Minibinder variants against a PilZ domain-containing protein

This site on a PilZ domain-containing protein from Pseudomonadaceae posed a mixed chemical problem. A binder had to satisfy the hydrogen-bonding groups of an exposed strand edge while fitting an uneven surface of flexible methionines, leucines and loops. All structures and outcomes here were computed rather than measured, with each effect judged by comparing predicted interfaces.

Target sequence: MSFHDQQYSEKRDFMRMTMDTSARLSTGDLELDVVCRDLSNQGALVISQQPVTEGATVGLTISSPTPGLQGLQAKGDVVRCEPEDNGQFSIGLRFDSLS

Starting binder: SNHKIKKERVKVEFGHKGTSHELELDVEIEGGVITPTAAIMRENGEILLKAENKSQFSEKVLKQVKDYGKKLIKILKENGNPVFAFLLELFFQ

Predicted starting complex, target first:
Amino acid sequence: MSFHDQQYSEKRDFMRMTMDTSARLSTGDLELDVVCRDLSNQGALVISQQPVTEGATVGLTISSPTPGLQGLQAKGDVVRCEPEDNGQFSIGLRFDSLS
Amino acid sequence: SNHKIKKERVKVEFGHKGTSHELELDVEIEGGVITPTAAIMRENGEILLKAENKSQFSEKVLKQVKDYGKKLIKILKENGNPVFAFLLELFFQ
């Protein structure tokens, strides 16, 4: 999981933030507590107790650890939803916007 | 309620102009107050600083970690990664 910075053939910029942070995932009428594992400019990987339909339009909110401060809000689509061995779901998101 | 102590880990990895930067930070969060409990700072694979527990965070070590965090935030803001700079700022007051 931490081999990305060892690729010798690419000398361009890259960015990845790995975390284990509580977040809210919203899609239509459904709001879920999820854990955000990975975040980049293009998308995120979150862990959910429930599946979300691939292709669904979603919002992701990552709360500030400081009460009263607004965290990150992102909008995008579910591009992948895969069951995990432990009954959770790994959900890949592609972002349209970040604020 | 705000009485719980949360433990969080954040790891930022990015490459900029041929240099790879890594900051790994463990924190305890209580009532919005963030206290570092471990940190690793690397550039191009070389450890710049490593603190493995709270007892290793002298005032000098804490300043070094905060200064490095601010350096990374500045690079991220200036190079089109403002969202990540904002997220990293949440861990440095």

In the starting model, binder K11, E13 and G15 in the first strand paired with the backbone of target T18, R16 and F14. The binder's second helix laid V83, F84, F86, L87 and L90 against the neighbouring surface. Every mutation was made in the binder and compared with the reference, meaning the best design up to that point.

Trial 1 made K11->H and left predicted affinity about the same. Both residues formed a backbone hydrogen bond with target T18. That bond needs no particular side chain, which probably explains the tolerance.

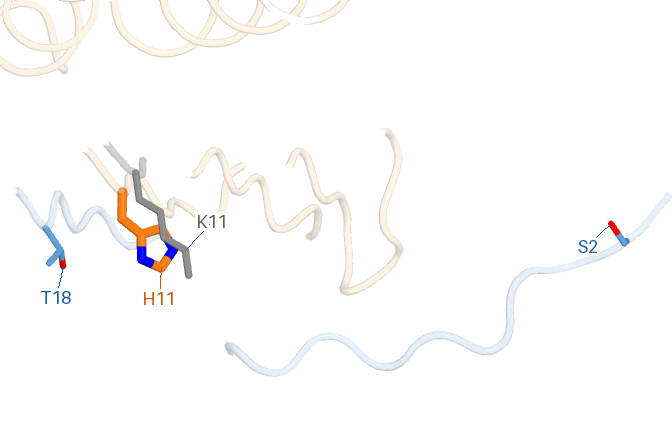
K11->H near target S2 and T18, with the old side chain in gray, the new one in orange and target residues in blue. Only one of the repeated predictions is pictured each time, with dashes for its possible hydrogen bonds; the text counts only contacts that most of the models share.

In trial 2, E13->Y had no clear predicted effect. The tyrosine kept the strand's backbone bond to target R16 and rested against target F14, while binder F86 gained contact with target Q70. The added aromatic contact brought no evident benefit, and the starting design remained the reference.

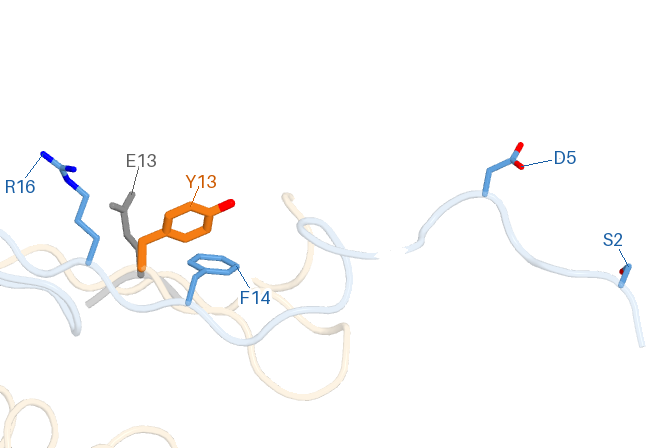
E13->Y with target S2, D5, F14 and R16.

With E8->T in trial 3, the modelled interface neither improved nor deteriorated. The glutamate, early in the first strand, had no stable partner, whereas threonine hydrogen-bonded to the backbone of target D20. Such a bond may gain little if it merely replaces one to water.

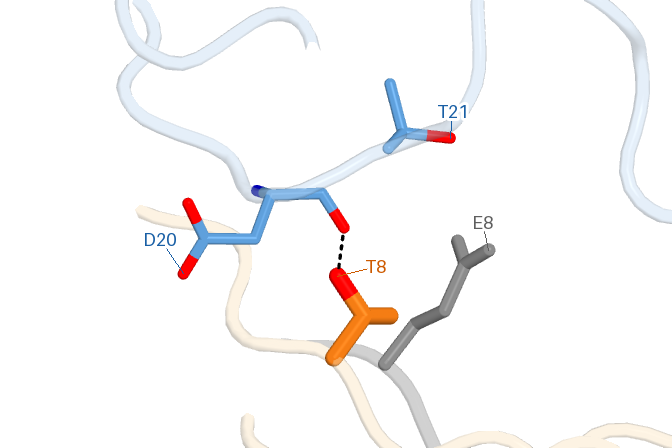
E8->T beside target D20 and T21.

Trial 4, H16->N, was also predicted to be neutral. Either side chain, at the end of the first strand, only grazed target D13. Binder V83, F86 and L90 picked up contacts with target S99, Q70 and L69 respectively, without a net advantage.

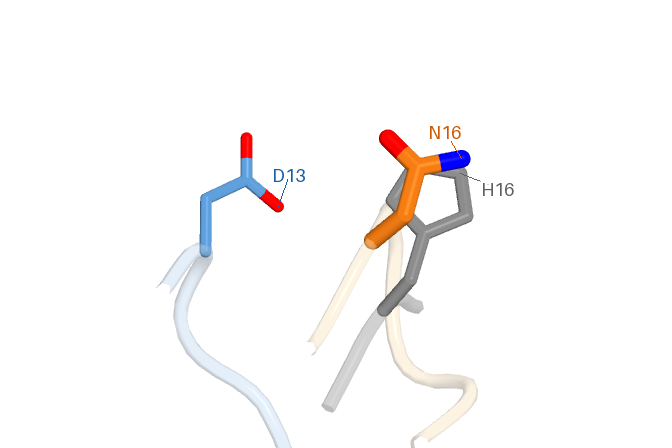
H16->N beside target D13.

Trial 5 combined R9->L + L88->M, and predicted affinity hardly moved. Strand position 9 stayed at the fringe of target T18 and M19, and helix position 88 at the fringe of target M17, although binder F91 now reached that methionine. None of the mutations so far was carried forward.

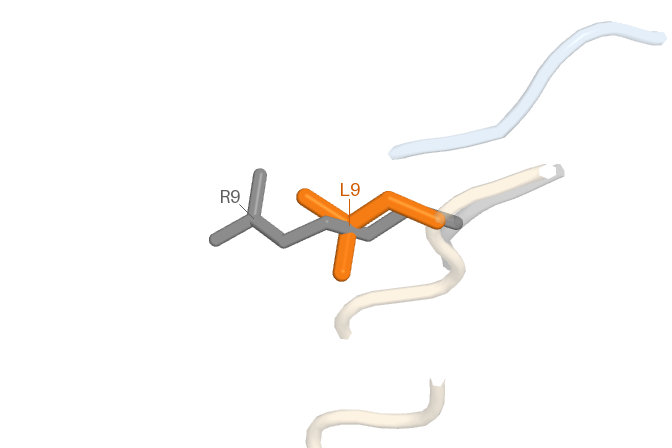
R9->L, with the old binder laid onto the new pose and no target residue close enough to draw.

Trial 6 introduced F14->I + L87->F, and the modelled interface improved greatly. On the helix, L87 had contacted only target M17, while phenylalanine also reached target I62 and L72. On the strand, binder F14 had leaned on target M15, but isoleucine only brushed target F14 and M15, and binder V12 lost its contact with that methionine. Binder V83, L90 and F91 gained target S99, L69 and P65 respectively. The larger ring at 87 plausibly filled a hydrophobic space that leucine could not span, but neither mutation was tested alone. Both were carried forward in the new reference.

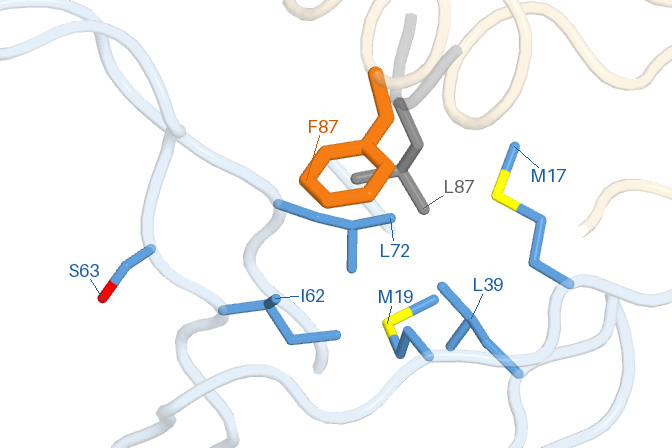
L87->F among target M17, M19, L39, I62, S63 and L72.

In trial 7, F84->W + F91->L was predicted to impair binding. Binder F84 had nestled among target M15, M17, L39, S40, N41, L72 and L98, of which tryptophan retained only L39. Leucine at 91 largely withdrew from target P65, and binder F87 lost target I62 and L72. The indole may have been too bulky to let the helix seat properly, though the smaller residue at 91 could share the blame.

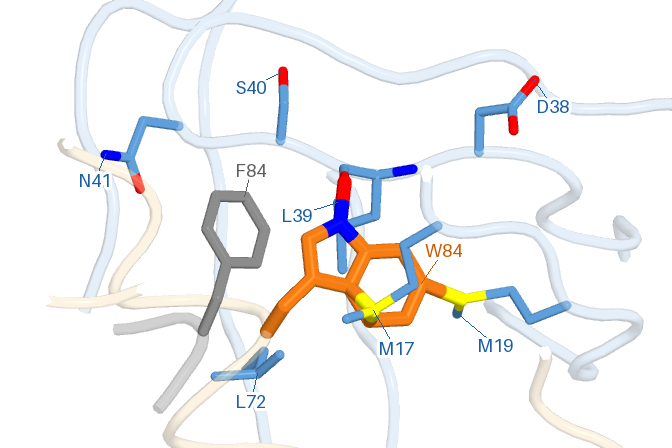
F84->W among target M17, M19, L39, S40, N41 and L72.

The predicted effect of trial 8, F87->H + L88->F, was negative. Histidine kept target M17 but lost I62 and L72, and position 88 remained marginal despite its new ring. Binder V10 gained target M17, but binder V83 lost target S99, and binder F84 lost target L72 and L98. A smaller, more polar ring at 87 probably suited these nonpolar partners poorly, although its effect was not isolated.

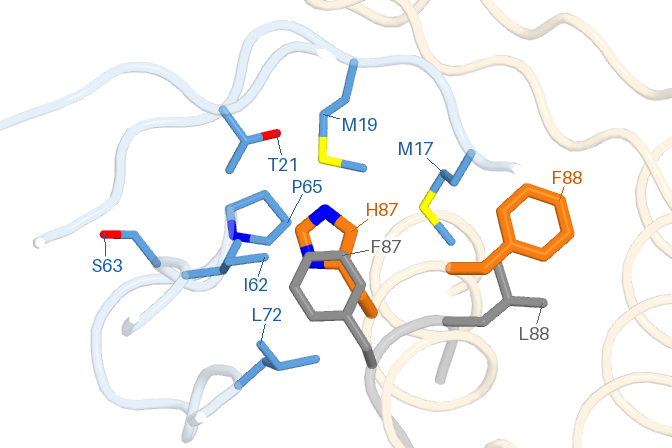
F87->H + L88->F near target M17, M19, I62, P65 and L72.

Trial 9 tested R9->L alone, with essentially no change in predicted affinity. Arginine had skimmed target T18, M19 and D20, and leucine settled more closely against the latter two. Closer contact here seemed to matter little, and the mutation was not kept.

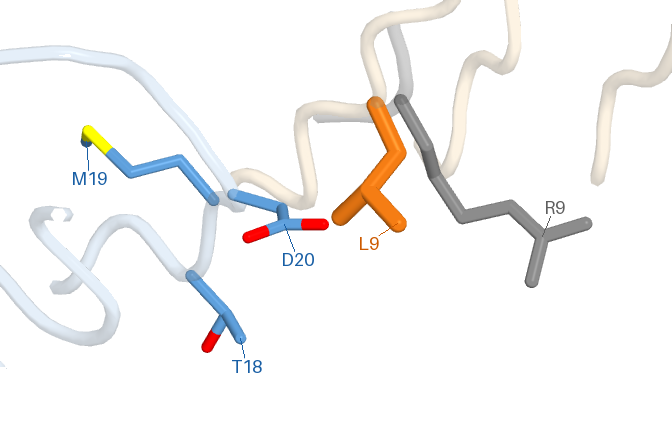
R9->L with target T18, M19 and D20.

With V10->N + E13->F in trial 10, the modelled interface deteriorated sharply. In the reference, binder V10 lightly touched target T18, and binder E13 made both a backbone bond and a salt bridge with target R16. The variant could not be placed reliably, so its contacts were unknown. Phenylalanine cannot form that salt bridge, and asparagine is more polar and less suited to a strand than valine. The earlier tolerance of tyrosine at 13 cast suspicion on V10->N, but came from a different reference.

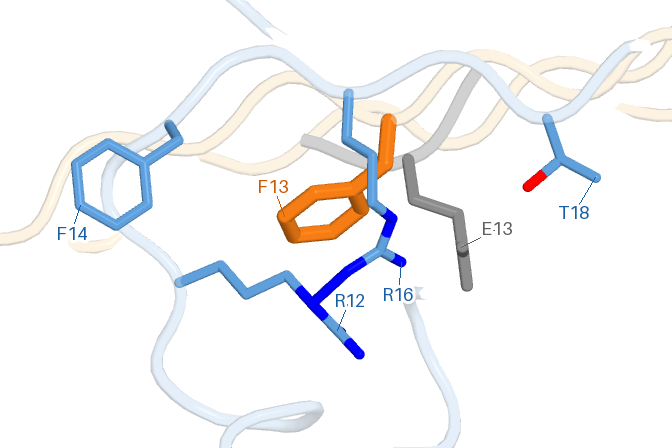
E13->F with target R12, F14, R16 and T18.

Trial 11, I14->A, was expected to reduce affinity substantially. Both residues made only glancing contact with target F14 and M15, and the one loss elsewhere was between binder L90 and target L69. The contacts did not explain so large an effect. Isoleucine may have supported the pairing strand or the binder's own core in a way that alanine could not.

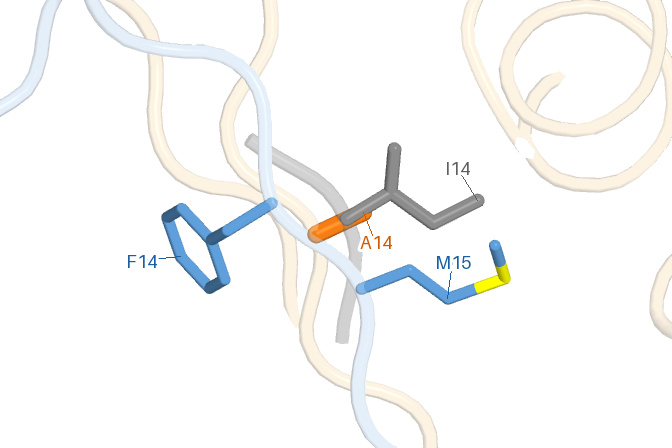
I14->A beside target F14 and M15.

In trial 12, G18->Q + V83->F gave lower predicted affinity. Binder loop position 18 had no lasting target contact in either form. At 83, phenylalanine kept target L72 and L98 but exchanged S99 for L39. Target L72 gained contact with binder F86 and lost it with binder F84, and binder L90 left target L69. The ring may have crowded the helix's fit, though replacing a loop glycine could also have carried a cost.

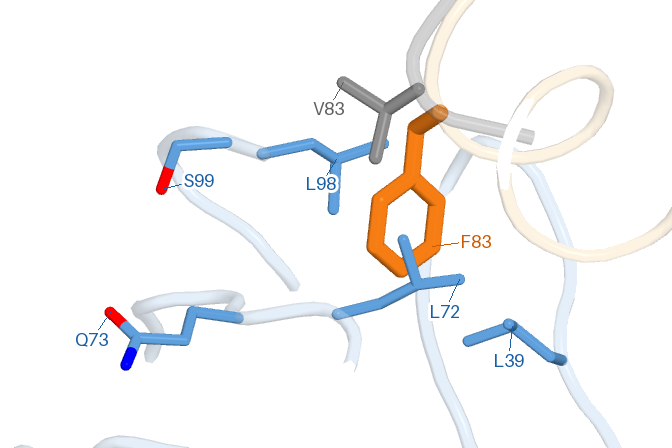
V83->F among target L39, L72, Q73, L98 and S99.

Trial 13 made E8->L, and the predicted effect was negative. Glutamate had lain loosely by target D20 and T21, and leucine lay just as loosely by target D20 and P65. Binder F84 lost target L72, and binder L90 lost target L69. Since threonine had been tolerated in the starting design, this peripheral position may prefer a polar side chain. The reference was still the design from trial 6.

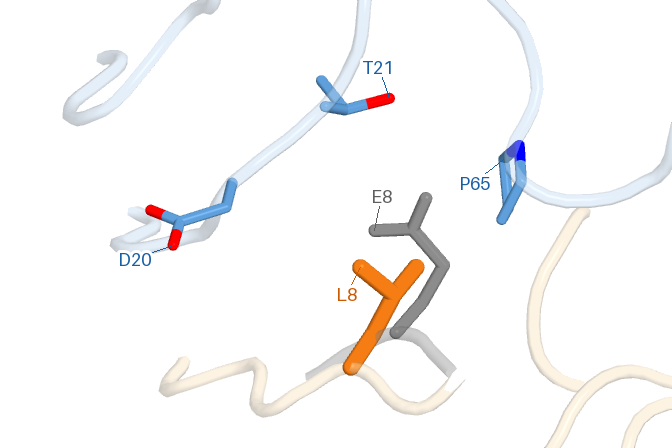
E8->L near target D20, T21 and P65.

Trial 14, F86->R, was predicted to improve binding. The phenylalanine had no consistent target contact in the reference, whereas arginine reached from the helix to hydrogen-bond with the backbone of target Q70, G71 and S99. Binder F87 also gained contact with target G71. A long side chain ending in several hydrogen-bond donors suits exposed backbone carbonyls, which likely accounted for the gain. This variant became the reference.

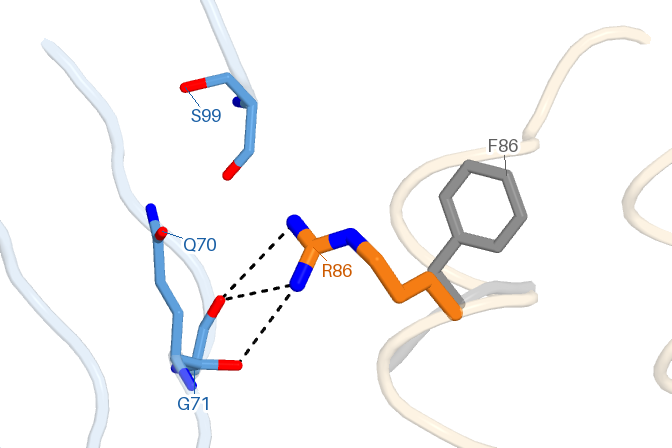
F86->R with target Q70, G71 and S99.

Trial 15 paired R42->Y + V83->I, and the modelled interface deteriorated. Position 42, in the binder's third strand, had no steady target partner before or after. Isoleucine at 83 kept target L98 but traded L72 and S99 for L39 and F95. Binder I14, N79 and N81 gained target M15, while binder F84 lost target L72 and L98, and binder F87 lost target G71. As in trial 12, extra bulk at 83 may have shifted the helix, but a second mutation again left the cause uncertain.

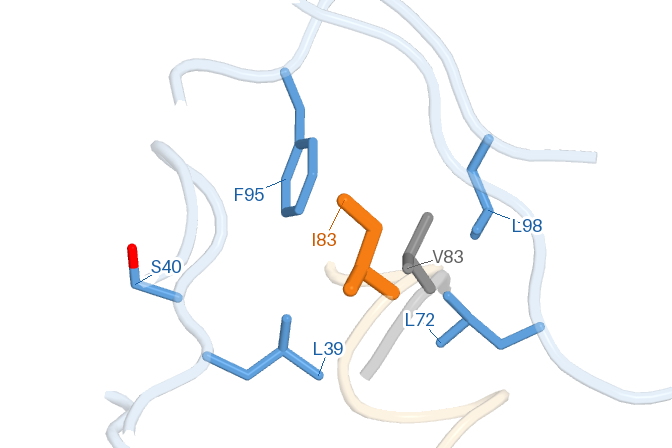
V83->I among target L39, S40, L72, F95 and L98, with the old binder laid onto the new pose.

In trial 16, I14->L + F87->M was expected to reduce affinity. Leucine sat more firmly on target M15 than isoleucine had. Methionine at 87 retained target M17, I62, G71 and L72 but lost M19, and binder F84 lost target L72. A flexible chain may have filled the space less well than a ring, or the strand may have missed its beta-branched residue. The pair was not kept.

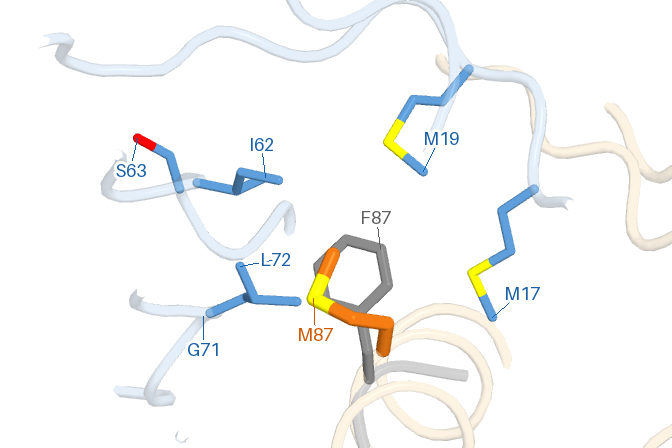
F87->M among target M17, M19, I62, S63, G71 and L72.

The best design overall was that of trial 14, which carried F14->I + F86->R + L87->F. Its interface was modelled with confidence, and its predicted affinity was far higher than that of the start.

Final binder: SNHKIKKERVKVEIGHKGTSHELELDVEIEGGVITPTAAIMRENGEILLKAENKSQFSEKVLKQVKDYGKKLIKILKENGNPVFARFLELFFQ

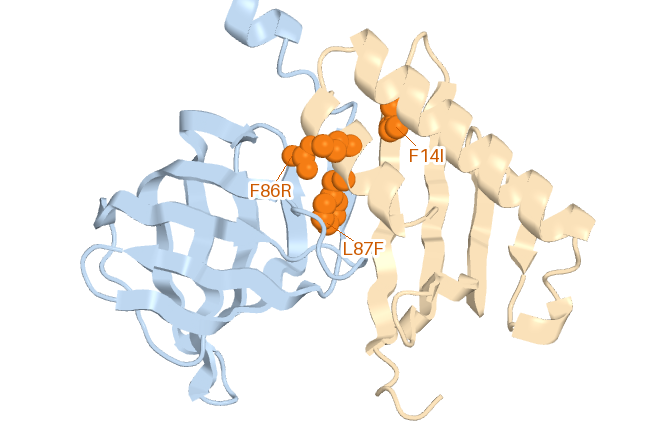
The final complex, with the target in pale blue, the binder in pale orange and the side chains that differ from the start as orange spheres.

For this target, the predictions favored a binder strand paired through positions 11, 13 and 15 with target T18, R16 and F14, beside a closely fitted helix. On that helix, they favored phenylalanine at 84 and 87 to cover the hydrophobic surface formed by target M15, M17, M19, L39, I62 and L72. They also favored a compact valine at 83 and arginine at 86 for the backbone of target Q70, G71 and S99. Binder L90 and F91 covered target P65, and binder N81 hydrogen-bonded to target N41. On the strand, isoleucine at 14 and a polar residue at 8 were preferred, while positions 9, 11 and 16 tolerated the replacements tried. The predictions argued against alanine at 14 and leucine at 8. On the less certain evidence of paired mutations, they also argued against asparagine at 10, larger residues at 83 or 84, and histidine or methionine at 87.